# Tuning a nanobody against a sigma-70 family sigma factor

This site on a bacterial sigma-70 family RNA polymerase sigma factor posed a problem of mixed chemistry. Its largely helical surface put aromatic and aliphatic side chains beside charged ones, so a binder had to cover greasy patches while accommodating polar neighbours.

Target sequence: MAFYASEHASQVRRAYLLVRSNELANDIVHDAMVGVWRRWPLENPAGYLSRSVLNGCRDAGRRRVSRADLLGRLRTDPVDSQPSEHLDDVLMALPFNQRAAVVLRFYCGWSTKEIAAAMDCPANSVGPWITRGLERMRRELS

Starting nanobody (VHH): QVQLVESGGGLVQPGRSLRLSCAASGYPLSRFQIAWYRQAPGKQRELVASIAAGGRTNYADSVKGRFTISRDNGKNTVYLQMNSLKPEDTAVYYCNVPILDYWGQGTQVTVSS

Predicted structure:
């Protein structure tokens, strides 16, 4: 299907930047695509897909944090966590909303309106998330 | 760390073209949004164009249709093609990596009869 081919790579890349795991990113995008397929035809399938992928990434982040807290001493790093990928580690240290807003703005090139729509939030939430996210990232990357 | 070097500025007549280059070392530019800013004397620095890591481009209204930002990841370089230049385009042009707050040294573009 042309929709799948046109969207798959960009959505997996976006999900990877948010969860830092190729396996998890592919699973998230797969599940989101199944959701689009089950509801086909959609007026805005790309918009639906993007929201579904972001929700999947948010949920996966919460499960990862909770699991780490529960296990205490065990370190369950994703295979993708590499020392040479310092930027990726800094992104993962951000709270999810800051991380998502930064990725959508600077890696995807989205406007504040597009980001707010995908994150299902007021537009005036996006600016502060980006500002706080960038401040932390610049501190860590300098 | 990322180091940015701009080049390609100069003095040109109105209606002519220039191509600015921003070459980087340190990290691949393919992982960053890159922006061109410009600053005329006595004015605040303004965004001219940006290209996201995923390839989406954005332009200031004053340059749409005349300027084109592009990226060559093989050369780790971002370009700003400036066509139909006008005197009001006269400024120092800077490339910038917004996430890292890195700036090049700037290159002067002067458009004058």
């Amino acid at each position: 299907m042309a929709f799948y081919a046109s969207e798959h790579a960009s959505q997996v890349r976006r999900a990877y930047l948010l969860v830092r795991s190729n396996e998890l990113a592919n699973d998230i995008v797969h599940d989101a695509m199944v959701g689009v397929w089950r509801r086909w035809p959609l007026e805005n399938p790309a918009g639906y897909l993007s929201r579904s992928v972001l929700n999947g990434c948010r949920d996966a982040g919460r499960r990862r944090v909770s699991r780490a807290d529960l296990l205490g001493r065990l370190r369950t790093d994703p295979v993708d966590s590499q020392p040479s990928e310092h930027l990726d580690d800094v992104l993962m240290a951000l709270p999810f909303n800051q991380r998502a807003a930064v990725v959508l703005r600077f890696y995807c090139g989205w406007s504040t309106k597009e980001i707010a729509a995908a994150m299902d939030c007021p537009a005036n939430s996006v600016g502060p998330w980006i500002t706080r996210g960038l401040e932390r990232m610049r501190r860590e990357l300098s | 760390q990322v180091q940015l070097v701009e080049s390609g500025g100069g003095l040109v007549q109105p209606g002519r073209s220039l191509r600015l280059s921003c070459a980087a070392s340190g990290y691949p530019l393919s992982r960053f949004q890159i922006a061109w800013y410009r600053q005329a004397p006595g004015k605040q620095r303004e965004l001219v164009a940006s290209i996201a890591a995923g390839g989406r481009t954005n332009y200031a209204d004053s340059v749409k249709g005349r300027f084109t930002i592009s990226r060559d990841n093989g050369k780790n370089t971002v370009y700003l093609q400036m066509n139909s230049l006008k005197p009001e385009d006269t400024a120092v042009y800077y490339c910038n990596v917004p996430i890292l707050d890195y700036w090049g040294q700037g290159t002067q573009v002067t458009v004058s009869s």

All structures and outcomes here were computed, not measured. Residues are numbered sequentially along each chain, not by an antibody scheme, and each mutant was built from and compared with the best design so far.

## D101E

D101E worsened predicted binding. The binder's Asp101, in CDR3, had rested against target Arg138, but the glutamate mutant could not be placed reliably. Since the charge was unchanged, the extra length may have been the problem.

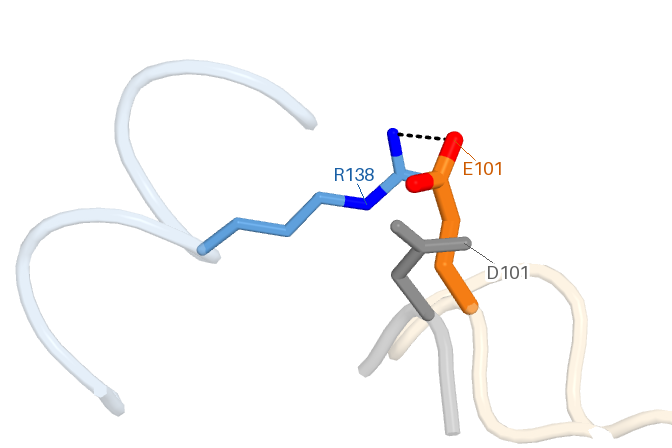
D101E near target Arg138, with the old side chain gray, the new one orange and target residues blue. These views use one predicted model apiece and draw its polar contacts as dashes; the text follows the consensus of the predictions, so the two can differ.

## P98F

With P98F, the nanobody plausibly bound less well in the model. Pro98 in CDR3 had contacted target Phe106 and made a backbone hydrogen bond to target Arg138. The mutant's position was uncertain, so I could only suspect added bulk or the loss of proline's backbone restraint.

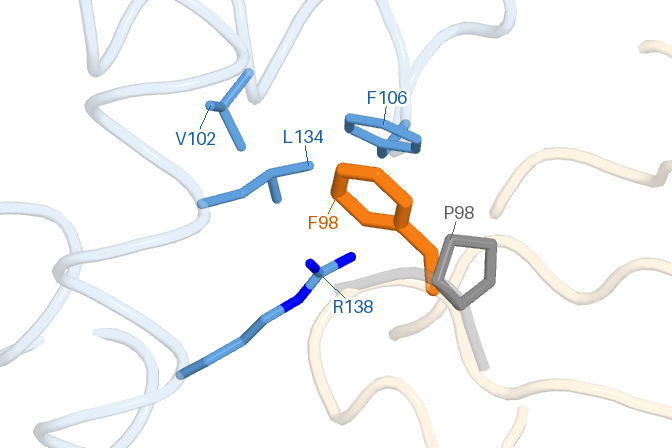
P98F laid onto the earlier design's pose, with target Val102, Phe106, Leu134 and Arg138.

## A53P

Predicted binding stayed level with A53P. Ala53 in CDR2 had leaned on target Tyr107 and hydrogen-bonded to it, backbone to backbone. Proline, which has no amide hydrogen, kept the packing but lost the bond, perhaps compensating with rigidity. The mutation was not kept.

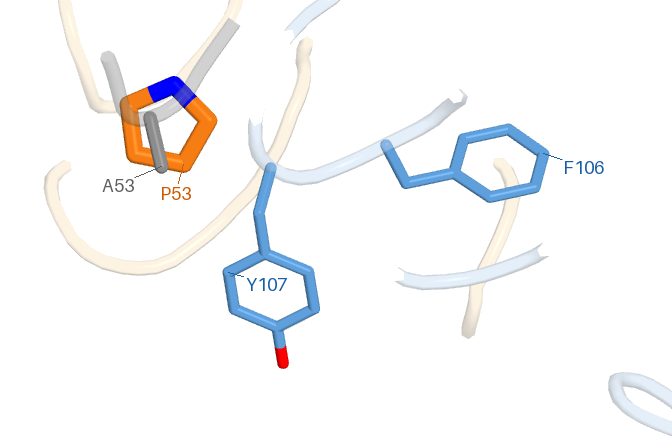
A53P beside target Phe106 and Tyr107.

## I99L

The computed verdict on I99L was little change. Ile99 in CDR3 had nestled among target Val102, Phe106, Leu134 and Met137. Leucine traded Val102 for Tyr107 and retained the backbone hydrogen bond to Arg138. The patch apparently accepted either isomer, and isoleucine stayed.

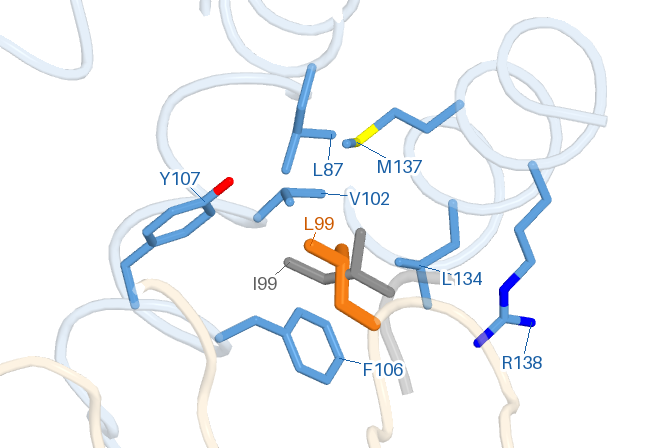
I99L among target Val102, Phe106, Tyr107, Leu134, Met137 and Arg138.

## Q33M

With Q33M, the nanobody was expected to bind better. Gln33 in CDR1 had touched target Phe106, and methionine also reached target Arg105. A flexible, nonpolar chain probably suited the aromatic ring better than an amide did.

Elsewhere, the binder's Ala53 switched its backbone bond from Tyr107 to Phe106, Ala52 left target Cys108, and Ile99 left Met137. Q33M was carried forward.

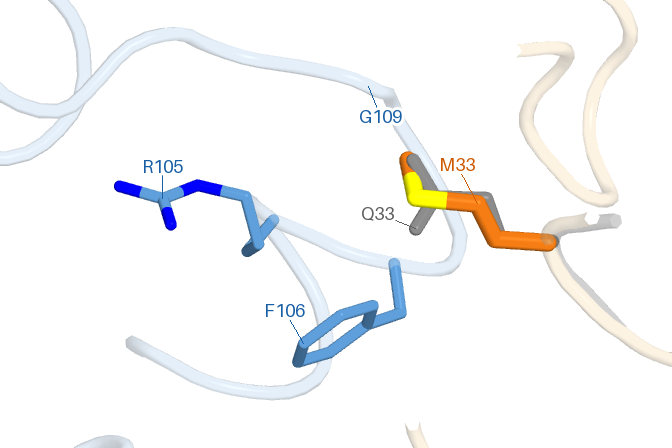
Q33M with target Arg105, Phe106 and Gly109.

## L100V

Modelled binding dropped with L100V. Leu100 in CDR3 had only grazed target Arg138 and Leu141. Valine settled against Leu141, and the binder's Ile99 regained Met137, so the contacts did not explain the decline. Leucine stayed.

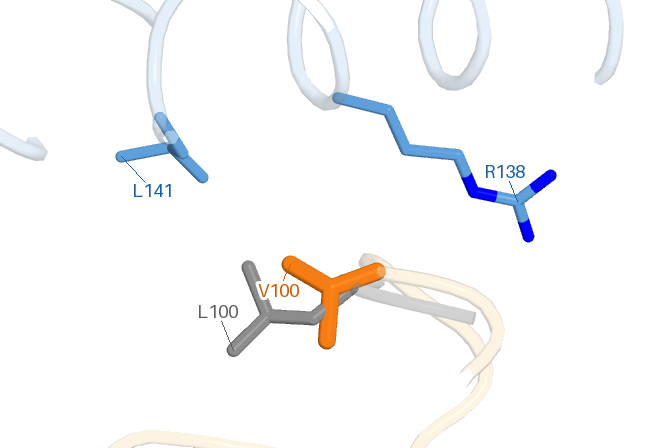
L100V near target Arg138 and Leu141.

## A53P alongside Met33

This time A53P improved predicted binding. Proline again kept the contact with target Tyr107 and gave up a backbone bond, now the one to Phe106. The binder's Gly54 lost its bond to Tyr107, while Ile99 gained Tyr107 and Met137 but lost Leu134 and its bond to Arg138.

Fewer hydrogen bonds hardly explained a gain, though a stiffer CDR2 may have suited the arrangement with Met33. A mutation's value could evidently depend on its background. Pro53 was kept.

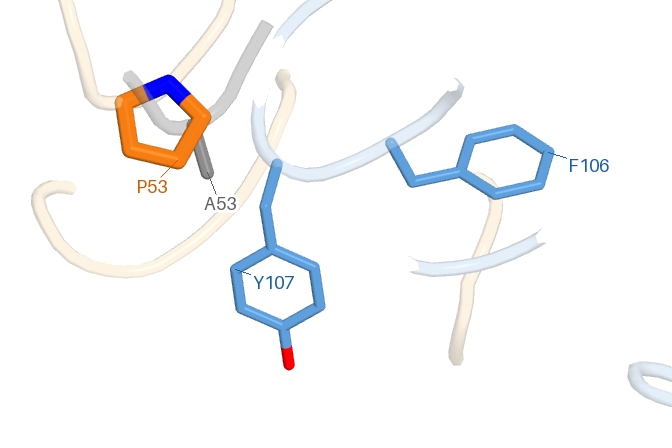
A53P in the Met33 background, beside target Phe106 and Tyr107.

## I99E

With I99E, the model suggested much weaker binding. The binder's Ile99 had lain against target Tyr107 and Met137. Glutamate instead met Phe106 and Leu134, and its backbone bonded to Arg138. Stripping water from a carboxylate in such greasy surroundings probably cost far more than that bond returned.

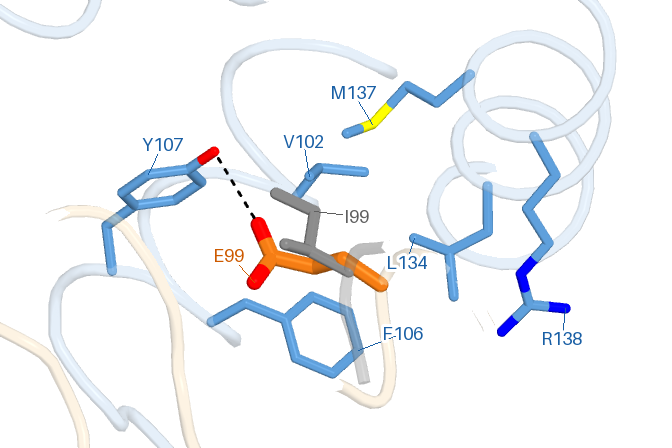
I99E among target Phe106, Tyr107, Leu134, Met137 and Arg138.

## R56P

Predicted binding fell sharply with R56P. Arg56 in CDR2 had covered target Gly109 and Trp110 and formed a salt bridge with Glu114. Proline merely brushed Cys108, and the binder's Asn58 lost its hydrogen bond to the Gly109 backbone. Lost charge, shorter reach and a distorted backbone could all have contributed.

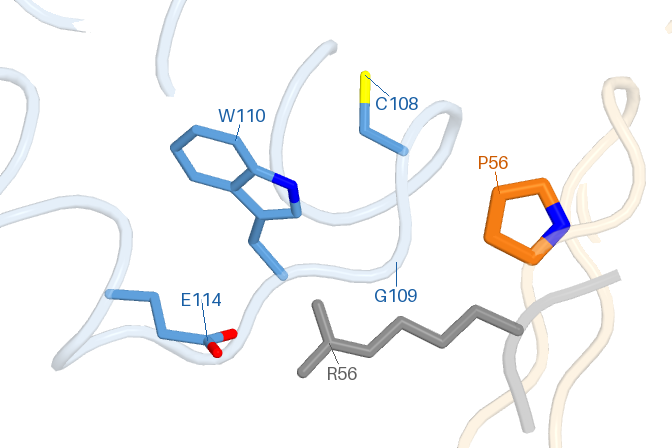
R56P near target Cys108, Gly109, Trp110 and Glu114.

## I99F

I99F came out far worse in predicted binding. Where the binder's isoleucine had fitted against target Tyr107 and Met137, phenylalanine gave no trustworthy arrangement of the complex. Being hydrophobic was apparently not enough, and the ring may have been too large.

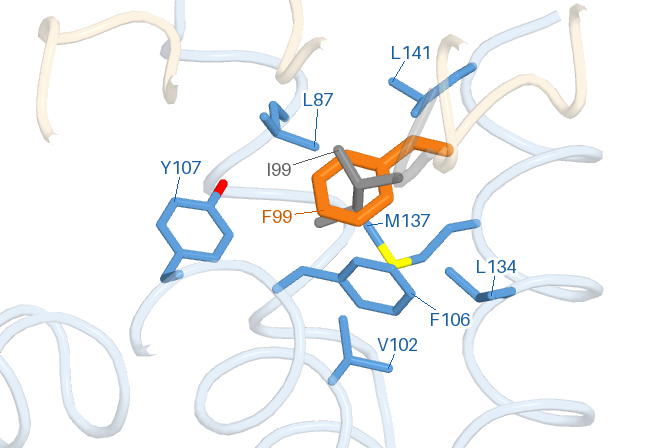
I99F with target Leu87, Phe106, Tyr107, Leu134 and Met137.

## I99L alongside Met33 and Pro53

With I99L, the nanobody was again expected to bind about the same. Leucine kept isoleucine's contacts with target Tyr107 and Met137 and added Leu87 and Phe106. Touching more residues brought no clear benefit, and Ile99 remained.

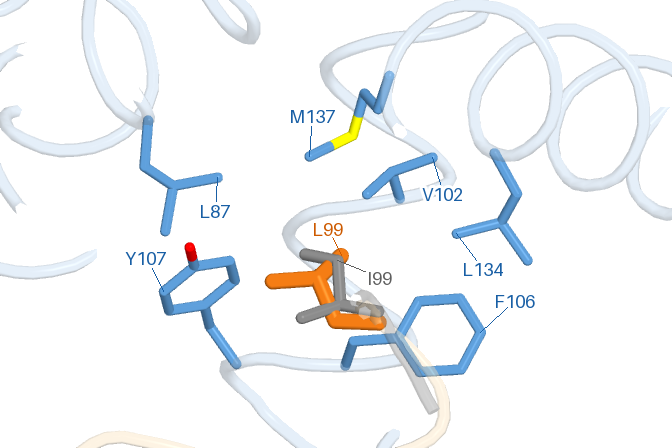
I99L in the Q33M/A53P background, among target Leu87, Phe106, Tyr107 and Met137.

## M33V

Computed binding dropped steeply with M33V. The binder's Met33 had rested on target Phe106. Valine kept that contact and added Tyr107 and a backbone bond to Phe106.

However, the binder's Pro53 lost Tyr107 as Phe32 moved onto it. Its Arg31 gained a salt bridge with target Asp88 but also approached the like-charged Arg20. I inferred that the short, branched side chain had shifted the loops unfavourably. Methionine stayed.

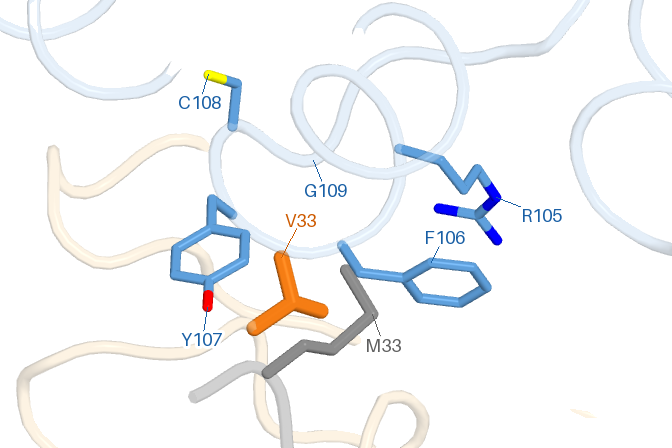
M33V with target Arg105, Phe106 and Tyr107.

## G54M

G54M brought a large improvement in predicted binding. Gly54 in CDR2 had scarcely reached target Tyr107. Methionine spread across Ser10, Arg13, Tyr107 and Cys108, and the backbone bond to Tyr107 returned. The binder's Ala52 also recovered Cys108, and Ile99 its bond to Arg138.

The long side chain probably filled space that glycine had left empty, steadying the wider interface. Met54 was carried forward.

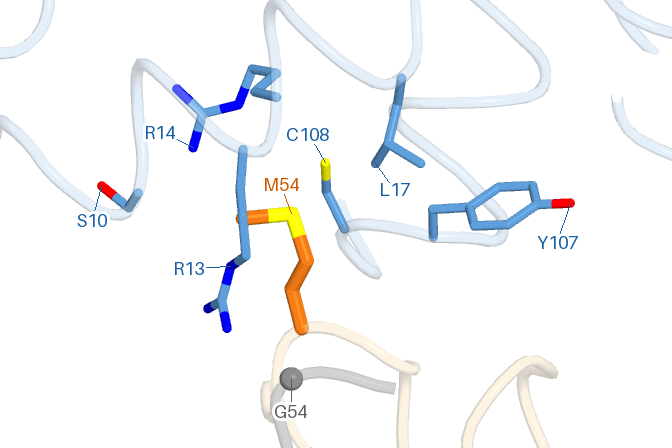
G54M with target Ser10, Arg13, Tyr107 and Cys108.

## I99D

With I99D, the modelled binding was much poorer. Aspartate retained the binder's contact with target Phe106 and the backbone bond to Arg138, but lost isoleucine's contacts with Tyr107 and Met137. As with glutamate, a charge seemed ill suited to this patch, even with an arginine nearby.

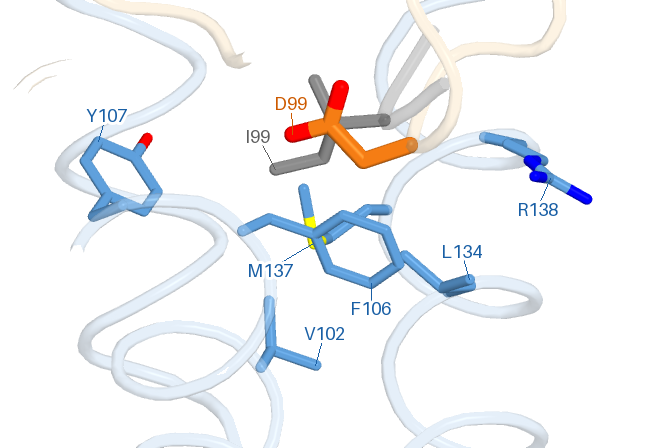
I99D among target Phe106, Tyr107, Met137 and Arg138.

## P98L

Predicted binding declined with P98L. Like the binder's Pro98, leucine touched target Phe106 and made the backbone bond to Arg138, so the contacts offered no explanation. Together with P98F, this suggested that proline's compact ring helped shape CDR3, and it was retained.

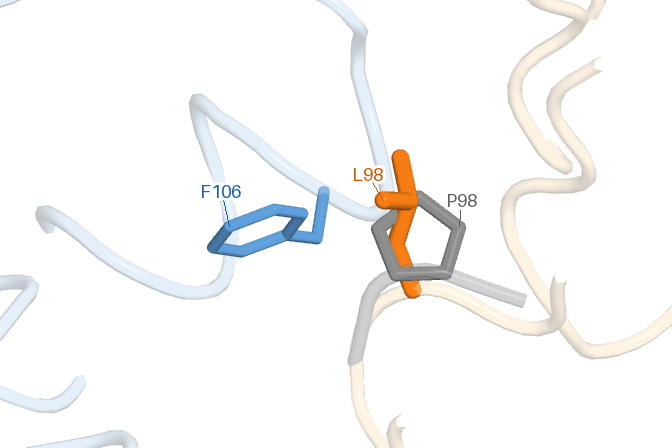
P98L beside target Phe106.

## What this target wants from a binder

The best design overall was Q33M/A53P/G54M, with a confidently modelled interface and far better predicted binding than the start.

Final sequence: QVQLVESGGGLVQPGRSLRLSCAASGYPLSRFMIAWYRQAPGKQRELVASIAPMGRTNYADSVKGRFTISRDNGKNTVYLQMNSLKPEDTAVYYCNVPILDYWGQGTQVTVSS

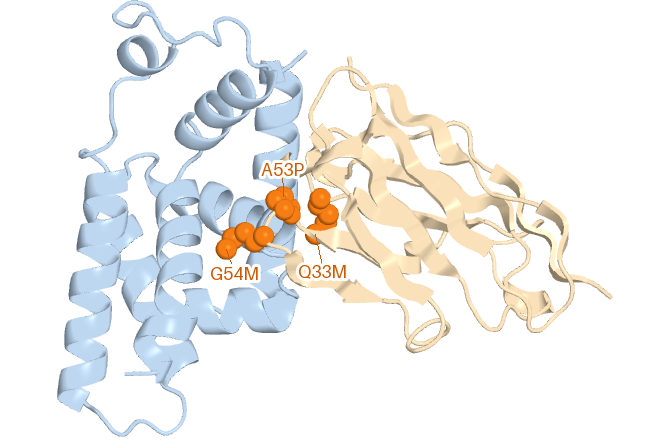
The final complex, with the target pale blue, the binder pale orange and the side chains that differ from the start as orange spheres.

The predictions favoured nonpolar coverage of target Phe106 and Tyr107. That meant flexible methionines at binder positions 33 and 54, the latter reaching Ser10 and Arg13, and proline at 53 once Met33 was present. CDR3 did best with proline at 98 and a medium-sized aliphatic residue, isoleucine or leucine, at 99.

Around that core, the models favoured keeping the binder's Arg56 paired with target Glu114, leucine at 100 and the short Asp101 beside target Arg138. They argued against acidic residues or phenylalanine at 99, bulkier replacements at 98, valine at 33 or 100, proline at 56 and glutamate at 101.